A nanobody against a helical face of a bacterial DUF4304 protein

A protein surface that mixes hydrocarbon with charge sets a binder two tasks at once. Nonpolar side chains must be covered closely enough to exclude water, while any carboxylate buried beside them needs new partners for the water it gives up. The site considered here, on a bacterial DUF4304 domain-containing protein, is such a surface, and the binder is a nanobody. All structures and outcomes below are computed rather than measured, with each swap judged by how a model rates the interface.

Target sequence: MKTIIGEVKGIFSEYGYKKDRNSFWKIENDFYKLINFQHGAYGDYLFVNVGLHPVGLPSLYTGKLEIKEKPKEHECIIRQRMEQIVPIPSLEKALTFPAHENIVQDIIFNFPKVETWLKEWGSWENIANTHFDDIEKIISVVPIIQKKAYFMLKYYCMIKLGRRSEAEKFLNAYSEENSTMDFTLVDCFLNNLLSEI

Starting nanobody: DVQLVESGGGLVQPGGSLRLSCAASESIVSKHIMAWYRQGPGEQRELVAVILKSGKAYYADSVKGRFTISRDNAKNMVYLLMSNLRPEDTAVYYCNRLGHTPWGQGTQVTVSS

A model of the two together, with the target as the first chain:
């Protein structure tokens, strides 16, 4: 019997992804891109997770400034289920029975659109130009630190583009608007970023 | 750079058949997943058929049972056999490496009484 991963893996390799167990990954234009297959312990459900993370950006998942070369799905700052990127009815219920063949076809037919989404968000300029309301639903952090994650992501992208004056204006406006927040982690991040320049 | 040249389109009556051909530059057909797309007037390009490197084929619901994608690796060719054609199949048809650029010029299929 063929597994869902075994039947669809060719589509990911066609787009340059490398396989690592239940995941497919690549680095493209300084962004880490991840497709992750998450099965239930008894094979009774499947989530297909999509992750996107700028190279050099720390993960906020653990509350530490840790930069990983190959972050796990939940460590990617941008993440979304595949069926939330492009409507895929066979994945909406996250059940593998009885829809195995439909899941395979739906992934094959819809992954090119998911790749387009990854190219659009995997852009320093697109992220630097986004607003919180546009990106809020795909930032993969707990709600209490979601705006910090947005700030760090956008600021990082502005600096990578050489838009330092805009980044400093953004920092000042953000600090004034959020003056009661603890910025210790952001300060550490900024110091590390500036030491690399 | 990959070059793809589509041919075999034309005017047919409803219920008719056509066989589209795609001539590809060296060795790409055996190495890649190949697909047929179509684009109707004023519409976005849509995927209609995919053939994996294994030879297994997948089809859009709108063409299942009527269209067959195939390939000849020795001739570096991809084919789309279209049968029981309907007016809504009218479109420019493109052969492609699953959405990669560049696109060919395509071949026009017109289904009209």
């Amino acid at each position: 019997m063929k597994t869902i991963i075994g039947e669809v893996k060719g589509i990911f390799s066609e787009y340059g992804y490398k396989k690592d167990r239940n995941s497919f990954w690549k680095i493209e234009n300084d962004f880490y891109k991840l497709i992750n297959f998450q099965h239930g312990a008894y094979g009774d459900y499947l989530f297909v997770n999509v992750g996107l993370h700028p190279v050099g950006l720390p993960s906020l998942y653990t509350g530490k400034l840790e930069i990983k070369e190959k972050p796990k799905e939940h460590e990617c700052i941008i993440r979304q289920r595949m069926e939330q990127i492009v409507p895929i009815p066979s994945l909406e219920k996250a059940l593998t029975f009885p829809a195995h063949e439909n899941i395979v076809q739906d992934i094959i037919f819809n992954f090119p659109k998911v790749e387009t989404w990854l190219k659009e968000w995997g852009s320093w300029e697109n992220i630097a130009n986004t607003h919180f309301d546009d990106i809020e639903k795909i930032i993969s952090v707990v709600p209490i630190i979601q705006k910090k994650a947005y700030f760090m992501l956008k600021y990082y992208c502005m600096i990578k583009l050489g838009r330092r004056s805009e980044a400093e204006k953004f920092l000042n406006a953000y600090s004034e608007e959020n003056s009661t927040m603890d910025f210790t982690l952001v300060d550490c991040f900024l110091n590390n970023l500036l030491s690399e320049i | 750079d990959v070059q793809l040249v589509e041919s075999g389109g034309g005017l047919v009556q409803p219920g008719g058949s056509l066989r589209l051909s795609c001539a590809a530059s060296e060795s790409i057909v055996s190495k890649h997943i190949m697909a047929w797309y179509r684009q109707g007037p004023g519409e976005q390009r849509e995927l209609v058929a995919v053939i994996l490197k294994s030879g297994k084929a997948y089809y859009a619901d709108s063409v299942k049972g009527r269209f067959t994608i195939s390939r000849d690796n020795a001739k570096n060719m991809v084919y789309l056999l279209m049968s029981n054609l309907r007016p809504e199949d009218t479109a420019v048809y493109y052969c492609n490496r699953l959405g990669h650029t560049p696109w060919g010029q395509g071949t026009q299929v017109t289904v009209s009484s």

Residues are numbered sequentially along each chain, not by an antibody scheme. The target's site is helical, with E7, G10, I11, E14 and Y15 along one stretch and E101, V104, Q105, D106, I108 and F109 along another. The nanobody meets it with all three CDR loops and part of its framework. Each variant carries one swap in the nanobody and is compared with the working design, the best found up to that point.

The CDR1 swap I33->H ranks far worse than the starting design. The isoleucine lies against the target's G10, I11 and E14, and its backbone hydrogen-bonds to E14. With histidine the model cannot place the nanobody reliably, so there are no new contacts to read. A polar ring may be a poor match for this close, partly nonpolar spot.

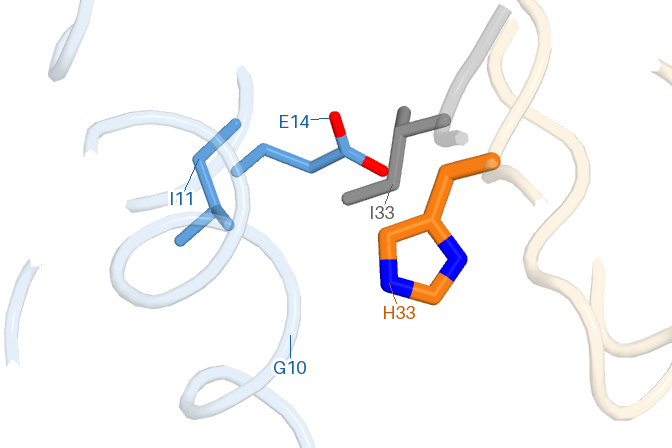
The I33->H swap beside target G10, I11 and E14, with the old side chain gray, the new one orange and the target's residues blue. These views use one predicted model apiece and draw its polar contacts as dashes; a bond that most other predictions lack is treated as absent in the text.

With I33->Y, predicted binding is reduced, and the binding mode is again uncertain. Tyrosine is considerably larger than isoleucine, and a residue whose backbone is held against the target helix probably has little room for the extra bulk.

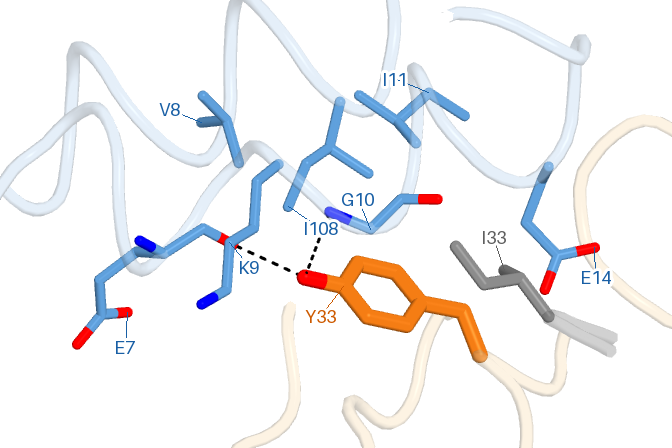
The I33->Y swap and nearby target residues, including E7, G10, I11, E14 and I108.

In CDR3, L98->G is predicted to impair binding severely. The leucine covers target I11 and Y15 and makes a backbone hydrogen bond to Y15, whereas the glycine variant yields no dependable complex. Removing the side chain likely exposes that nonpolar patch and may also loosen the loop.

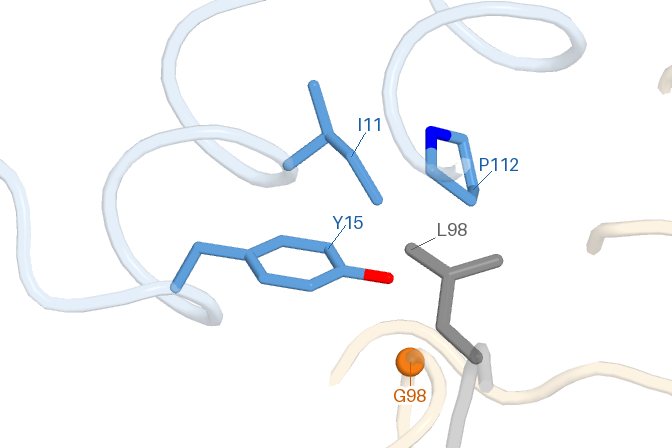
The L98->G swap with target I11, Y15 and P112.

The CDR2 swap K56->T leaves predicted binding essentially unchanged. The lysine forms a salt bridge with target E7, and threonine holds no lasting contact. The nanobody's I33 also loses touch with G10, and its H100 with E14. The salt bridge seems to be worth little, as is common where water can serve both charges. The lysine is retained.

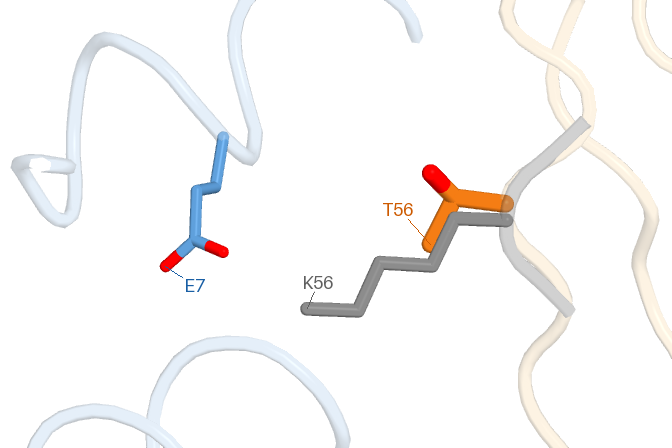
The K56->T swap with target E7.

Also in CDR2, Y58->L is expected to give a weaker binder. Tyrosine spreads across target V104, Q105 and I108, while leucine keeps Q105 and I108 and exchanges V104 for F109. Elsewhere the nanobody's V50 leaves I108, and its L98 loses both packing and hydrogen bonding with Y15. A branched side chain apparently seats the nanobody less well here than a broad ring does.

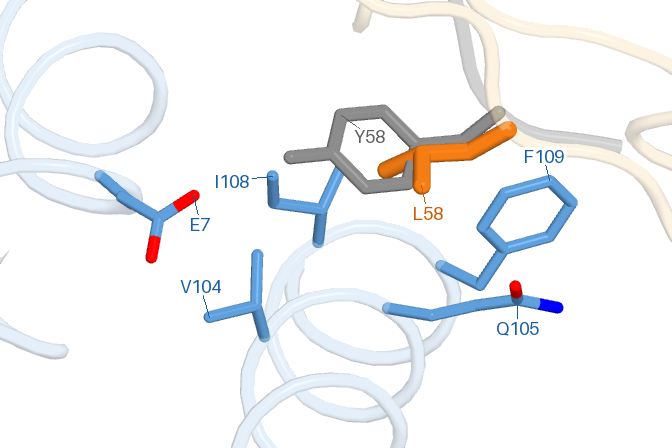
The Y58->L swap with target E7, V104, Q105, I108 and F109.

The I33->F variant ranks worse. Phenylalanine keeps the contacts with target G10, I11 and E14, including the backbone hydrogen bond. In CDR3, R97 gains a hydrogen bond to the backbone of E14, but L98 no longer rests against Y15. Since even a wholly nonpolar ring loses ground, size or shape looks like the common difficulty for rings at position 33.

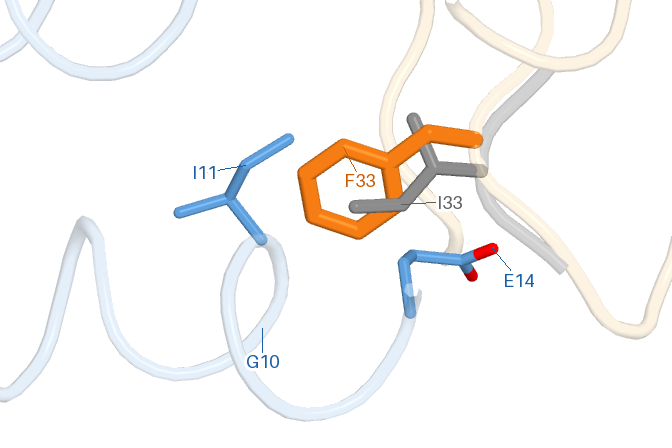
The I33->F swap with target G10, I11 and E14.

Predicted affinity is much lower with V50->T. This CDR2 valine sits against target I108 and F109, and with threonine the model finds no convincing arrangement of the two proteins. The residues are nearly identical in shape, which points to polarity as the cause: a hydroxyl replaces a methyl and faces side chains that cannot hydrogen-bond with it.

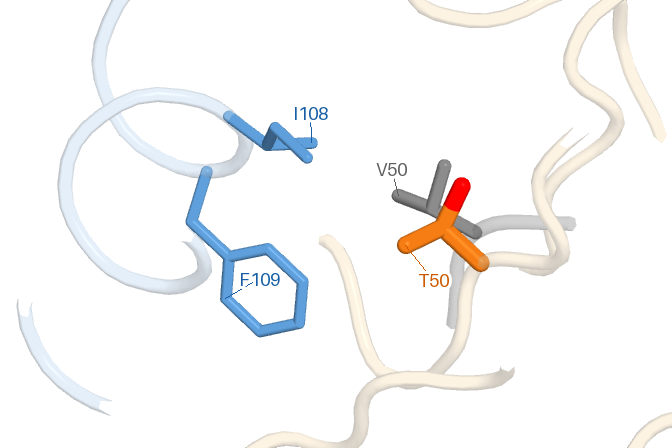
The V50->T swap with target I108 and F109.

For I33->V, predicted binding is greatly improved. Valine, shorter by one carbon, keeps the packing and backbone hydrogen bond with target E14 but gives up G10 and I11. The nanobody's L52 now reaches I11 and its framework L47 reaches I108, while V50 loses F109, L98 its hydrogen bond to Y15, and H100 its contact with Y15. This mixture of gains and losses does not by itself explain the result, but the smaller side chain may let the whole face settle more comfortably. This variant becomes the working design.

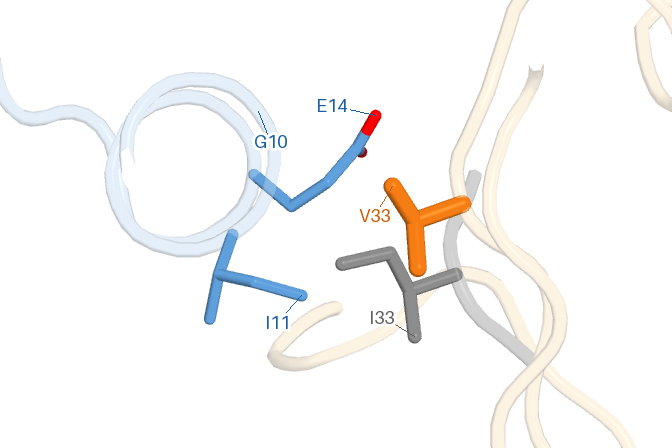
The I33->V swap with target G10, I11 and E14.

Next door in CDR1, H32->N ranks far below the new working design. Histidine both lies against target E14 and hydrogen-bonds to it, whereas asparagine makes no persistent contact, and the nanobody shifts position. Its V33 loses E14 and its L47 loses I108, while its Y37 takes up E14 and its L98 meets G10. The histidine probably helps fix the nanobody's orientation in a way the shorter amide cannot.

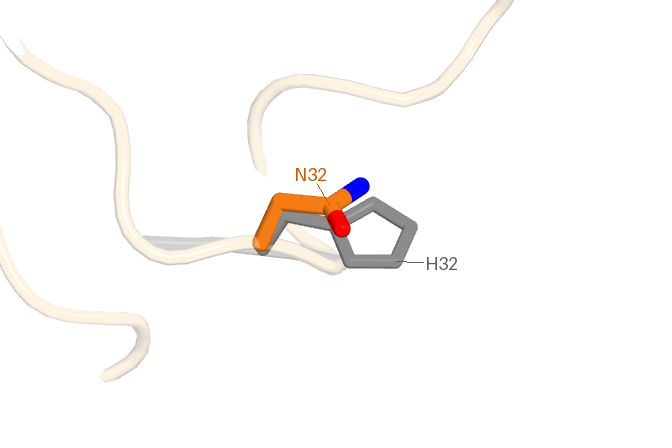
The H32->N swap, with the old binder laid onto the new pose and no target residue close enough to be drawn.

Y58->N is expected to make a much weaker binder. In the working design the tyrosine touches target V104, Q105, I108 and F109 and also hydrogen-bonds to E7. The asparagine variant has no trustworthy modelled complex. A small polar amide would presumably leave much of this largely nonpolar surface uncovered.

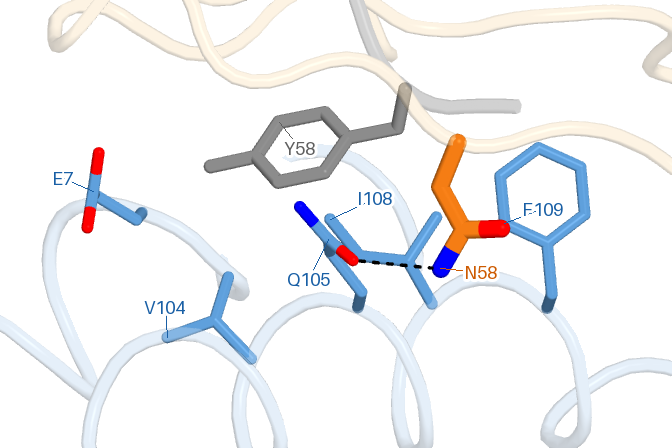
The Y58->N swap with target E7, V104, Q105, I108 and F109.

With V50->L, predicted affinity is far lower. Leucine keeps the valine's contact with target I108 and adds F109, but the nanobody's L47 loses I108, and its Y58 loses both F109 and the hydrogen bond to E7. The longer side chain seems to gain its contact by displacing its neighbors. Taken with the threonine result, this suggests that position 50 must be both small and nonpolar.

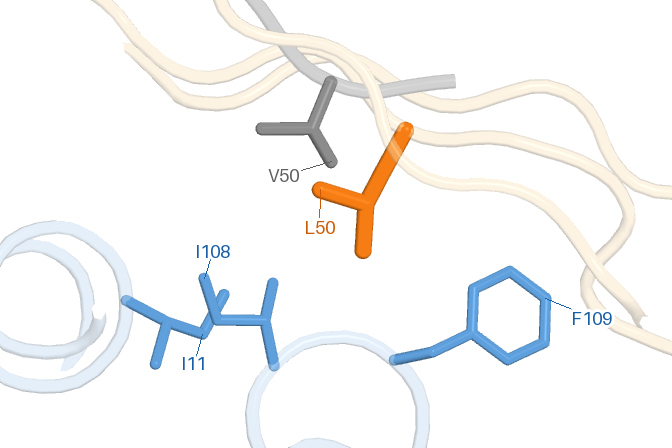
The V50->L swap with target I11, I108 and F109.

The CDR3 swap G99->A is predicted to improve binding. Glycine only grazes target Y15, whereas alanine rests against it, and the nanobody's V33 gains a contact with G10. The added methyl plausibly fills a small gap beside the aromatic ring, and it may also stiffen the loop. The working design now carries both V33 and A99.

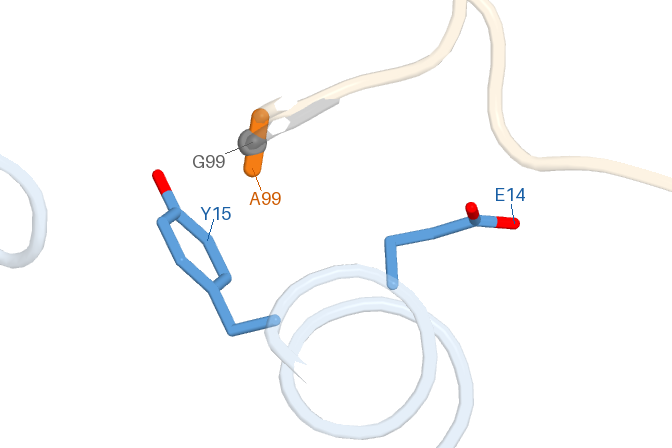
The G99->A swap with target E14 and Y15.

One residue further along, H100->E ranks worse. The histidine lies against target E14, but glutamate forms no stable contact, and the nanobody's V33 slips off G10. Repulsion between neighboring carboxylates is a likely reason, together with the loss of the ring's packing.

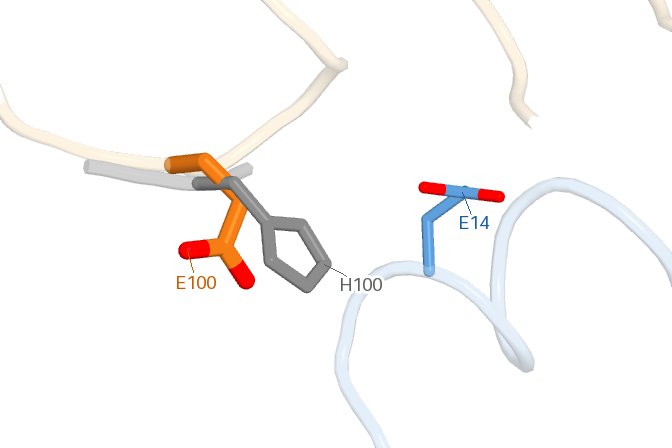
The H100->E swap with target E14.

Predicted binding is reduced by Y58->M. Methionine touches target V104, Q105, I108 and F109 just as tyrosine does, but it does not hydrogen-bond to E7. The nanobody's V50 picks up F109 while its V33 loses G10. A flexible nonpolar chain can thus reach the same residues, and the shortfall may reflect the missing hydroxyl, the missing rigid ring or both.

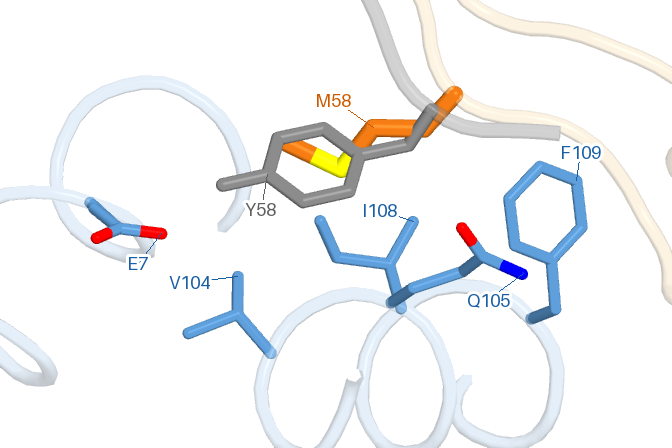
The Y58->M swap with target E7, V104, Q105, I108 and F109.

L98->I ranks about level with the working design, so the leucine stays. Both isomers contact target I11, E14 and Y15. Set beside the glycine result, this suggests that the position needs hydrocarbon bulk but is tolerant of where the chain branches.

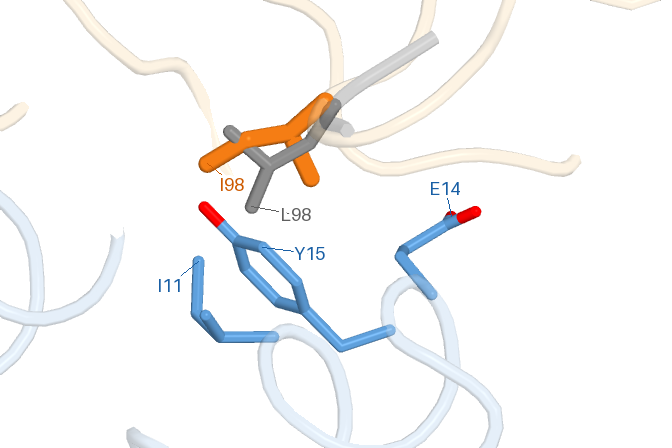
The L98->I swap with target I11, E14 and Y15.

The CDR3 swap R97->K gives lower predicted affinity. Arginine forms a salt bridge with target E14, while lysine, despite its equal charge, keeps no regular contact, and the nanobody's V33 loses G10. The longer reach of arginine and its flat guanidinium group, which can engage both carboxylate oxygens, probably matter here.

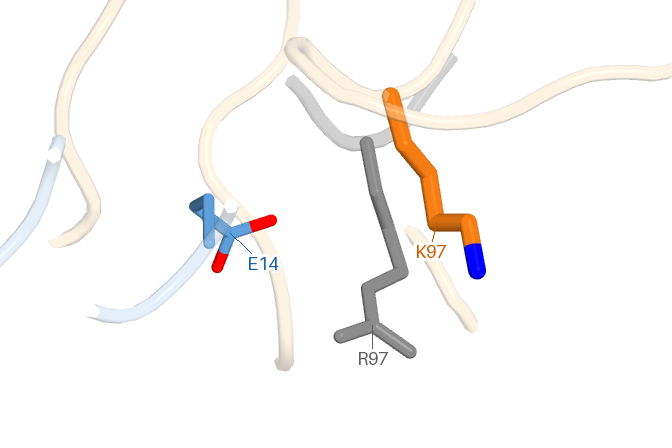
The R97->K swap with target E14.

Y58->G is predicted to impair binding greatly. The tyrosine's broad packing and its hydrogen bond to target E7 give way to glancing contact with Q105 and F109, and the nanobody moves. Its H32 and V33 lose their hydrogen bonds to E14, V33 turns from G10 to E7, and its Y37 engages E14 instead. The ring at 58 therefore appears to steady the whole interface, including CDR1.

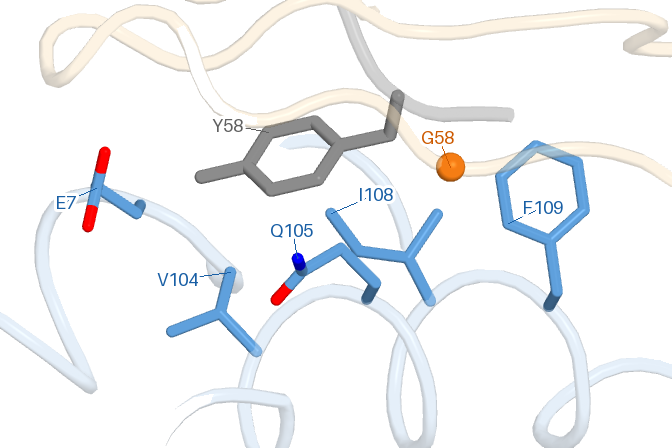
The Y58->G swap with target E7, V104, Q105, I108 and F109.

The best design overall carries I33->V and G99->A. It ranks far better than the starting nanobody, and its interface is predicted with confidence.

Final nanobody: DVQLVESGGGLVQPGGSLRLSCAASESIVSKHVMAWYRQGPGEQRELVAVILKSGKAYYADSVKGRFTISRDNAKNMVYLLMSNLRPEDTAVYYCNRLAHTPWGQGTQVTVSS

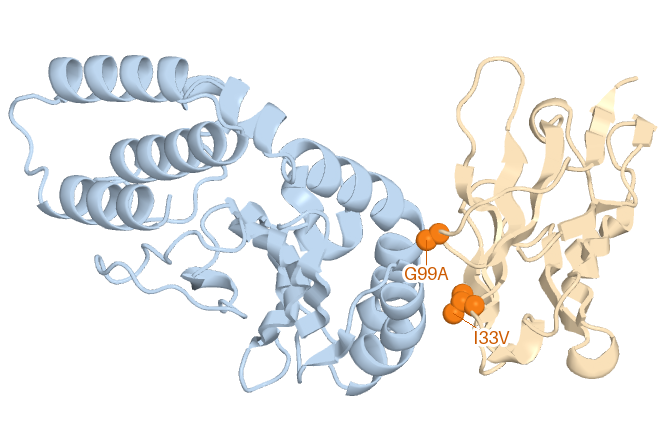
The whole final complex, with the target pale blue, the nanobody pale orange and the side chains that differ from the start as orange spheres.

The predictions favor a binder that surrounds the target's E14 with well-placed partners: histidine at 32, the backbone of 33 and arginine at 97, with H100 alongside. Asparagine at 32, lysine at 97 and an acid at 100 are all disfavored. The salt bridge from the nanobody's K56 to target E7, by contrast, appears dispensable.

On the nonpolar surface, they favor a close fit of size and shape. Target I11 and Y15 are best served by leucine or isoleucine at 98 and alanine at 99, with glycine disfavored at both. The patch around target V104, I108 and F109 calls for tyrosine at 58, where nonpolar substitutes rank lower and small or polar ones much lower. The nanobody's L47 and L52 add nonpolar cover, and its Y59 backbone, D61 and K64 hydrogen-bond to target Q105, though these positions are untested. At 33 and 50 the predictions favor valine, and the things to avoid are rings at 33 and either a hydroxyl or extra length at 50.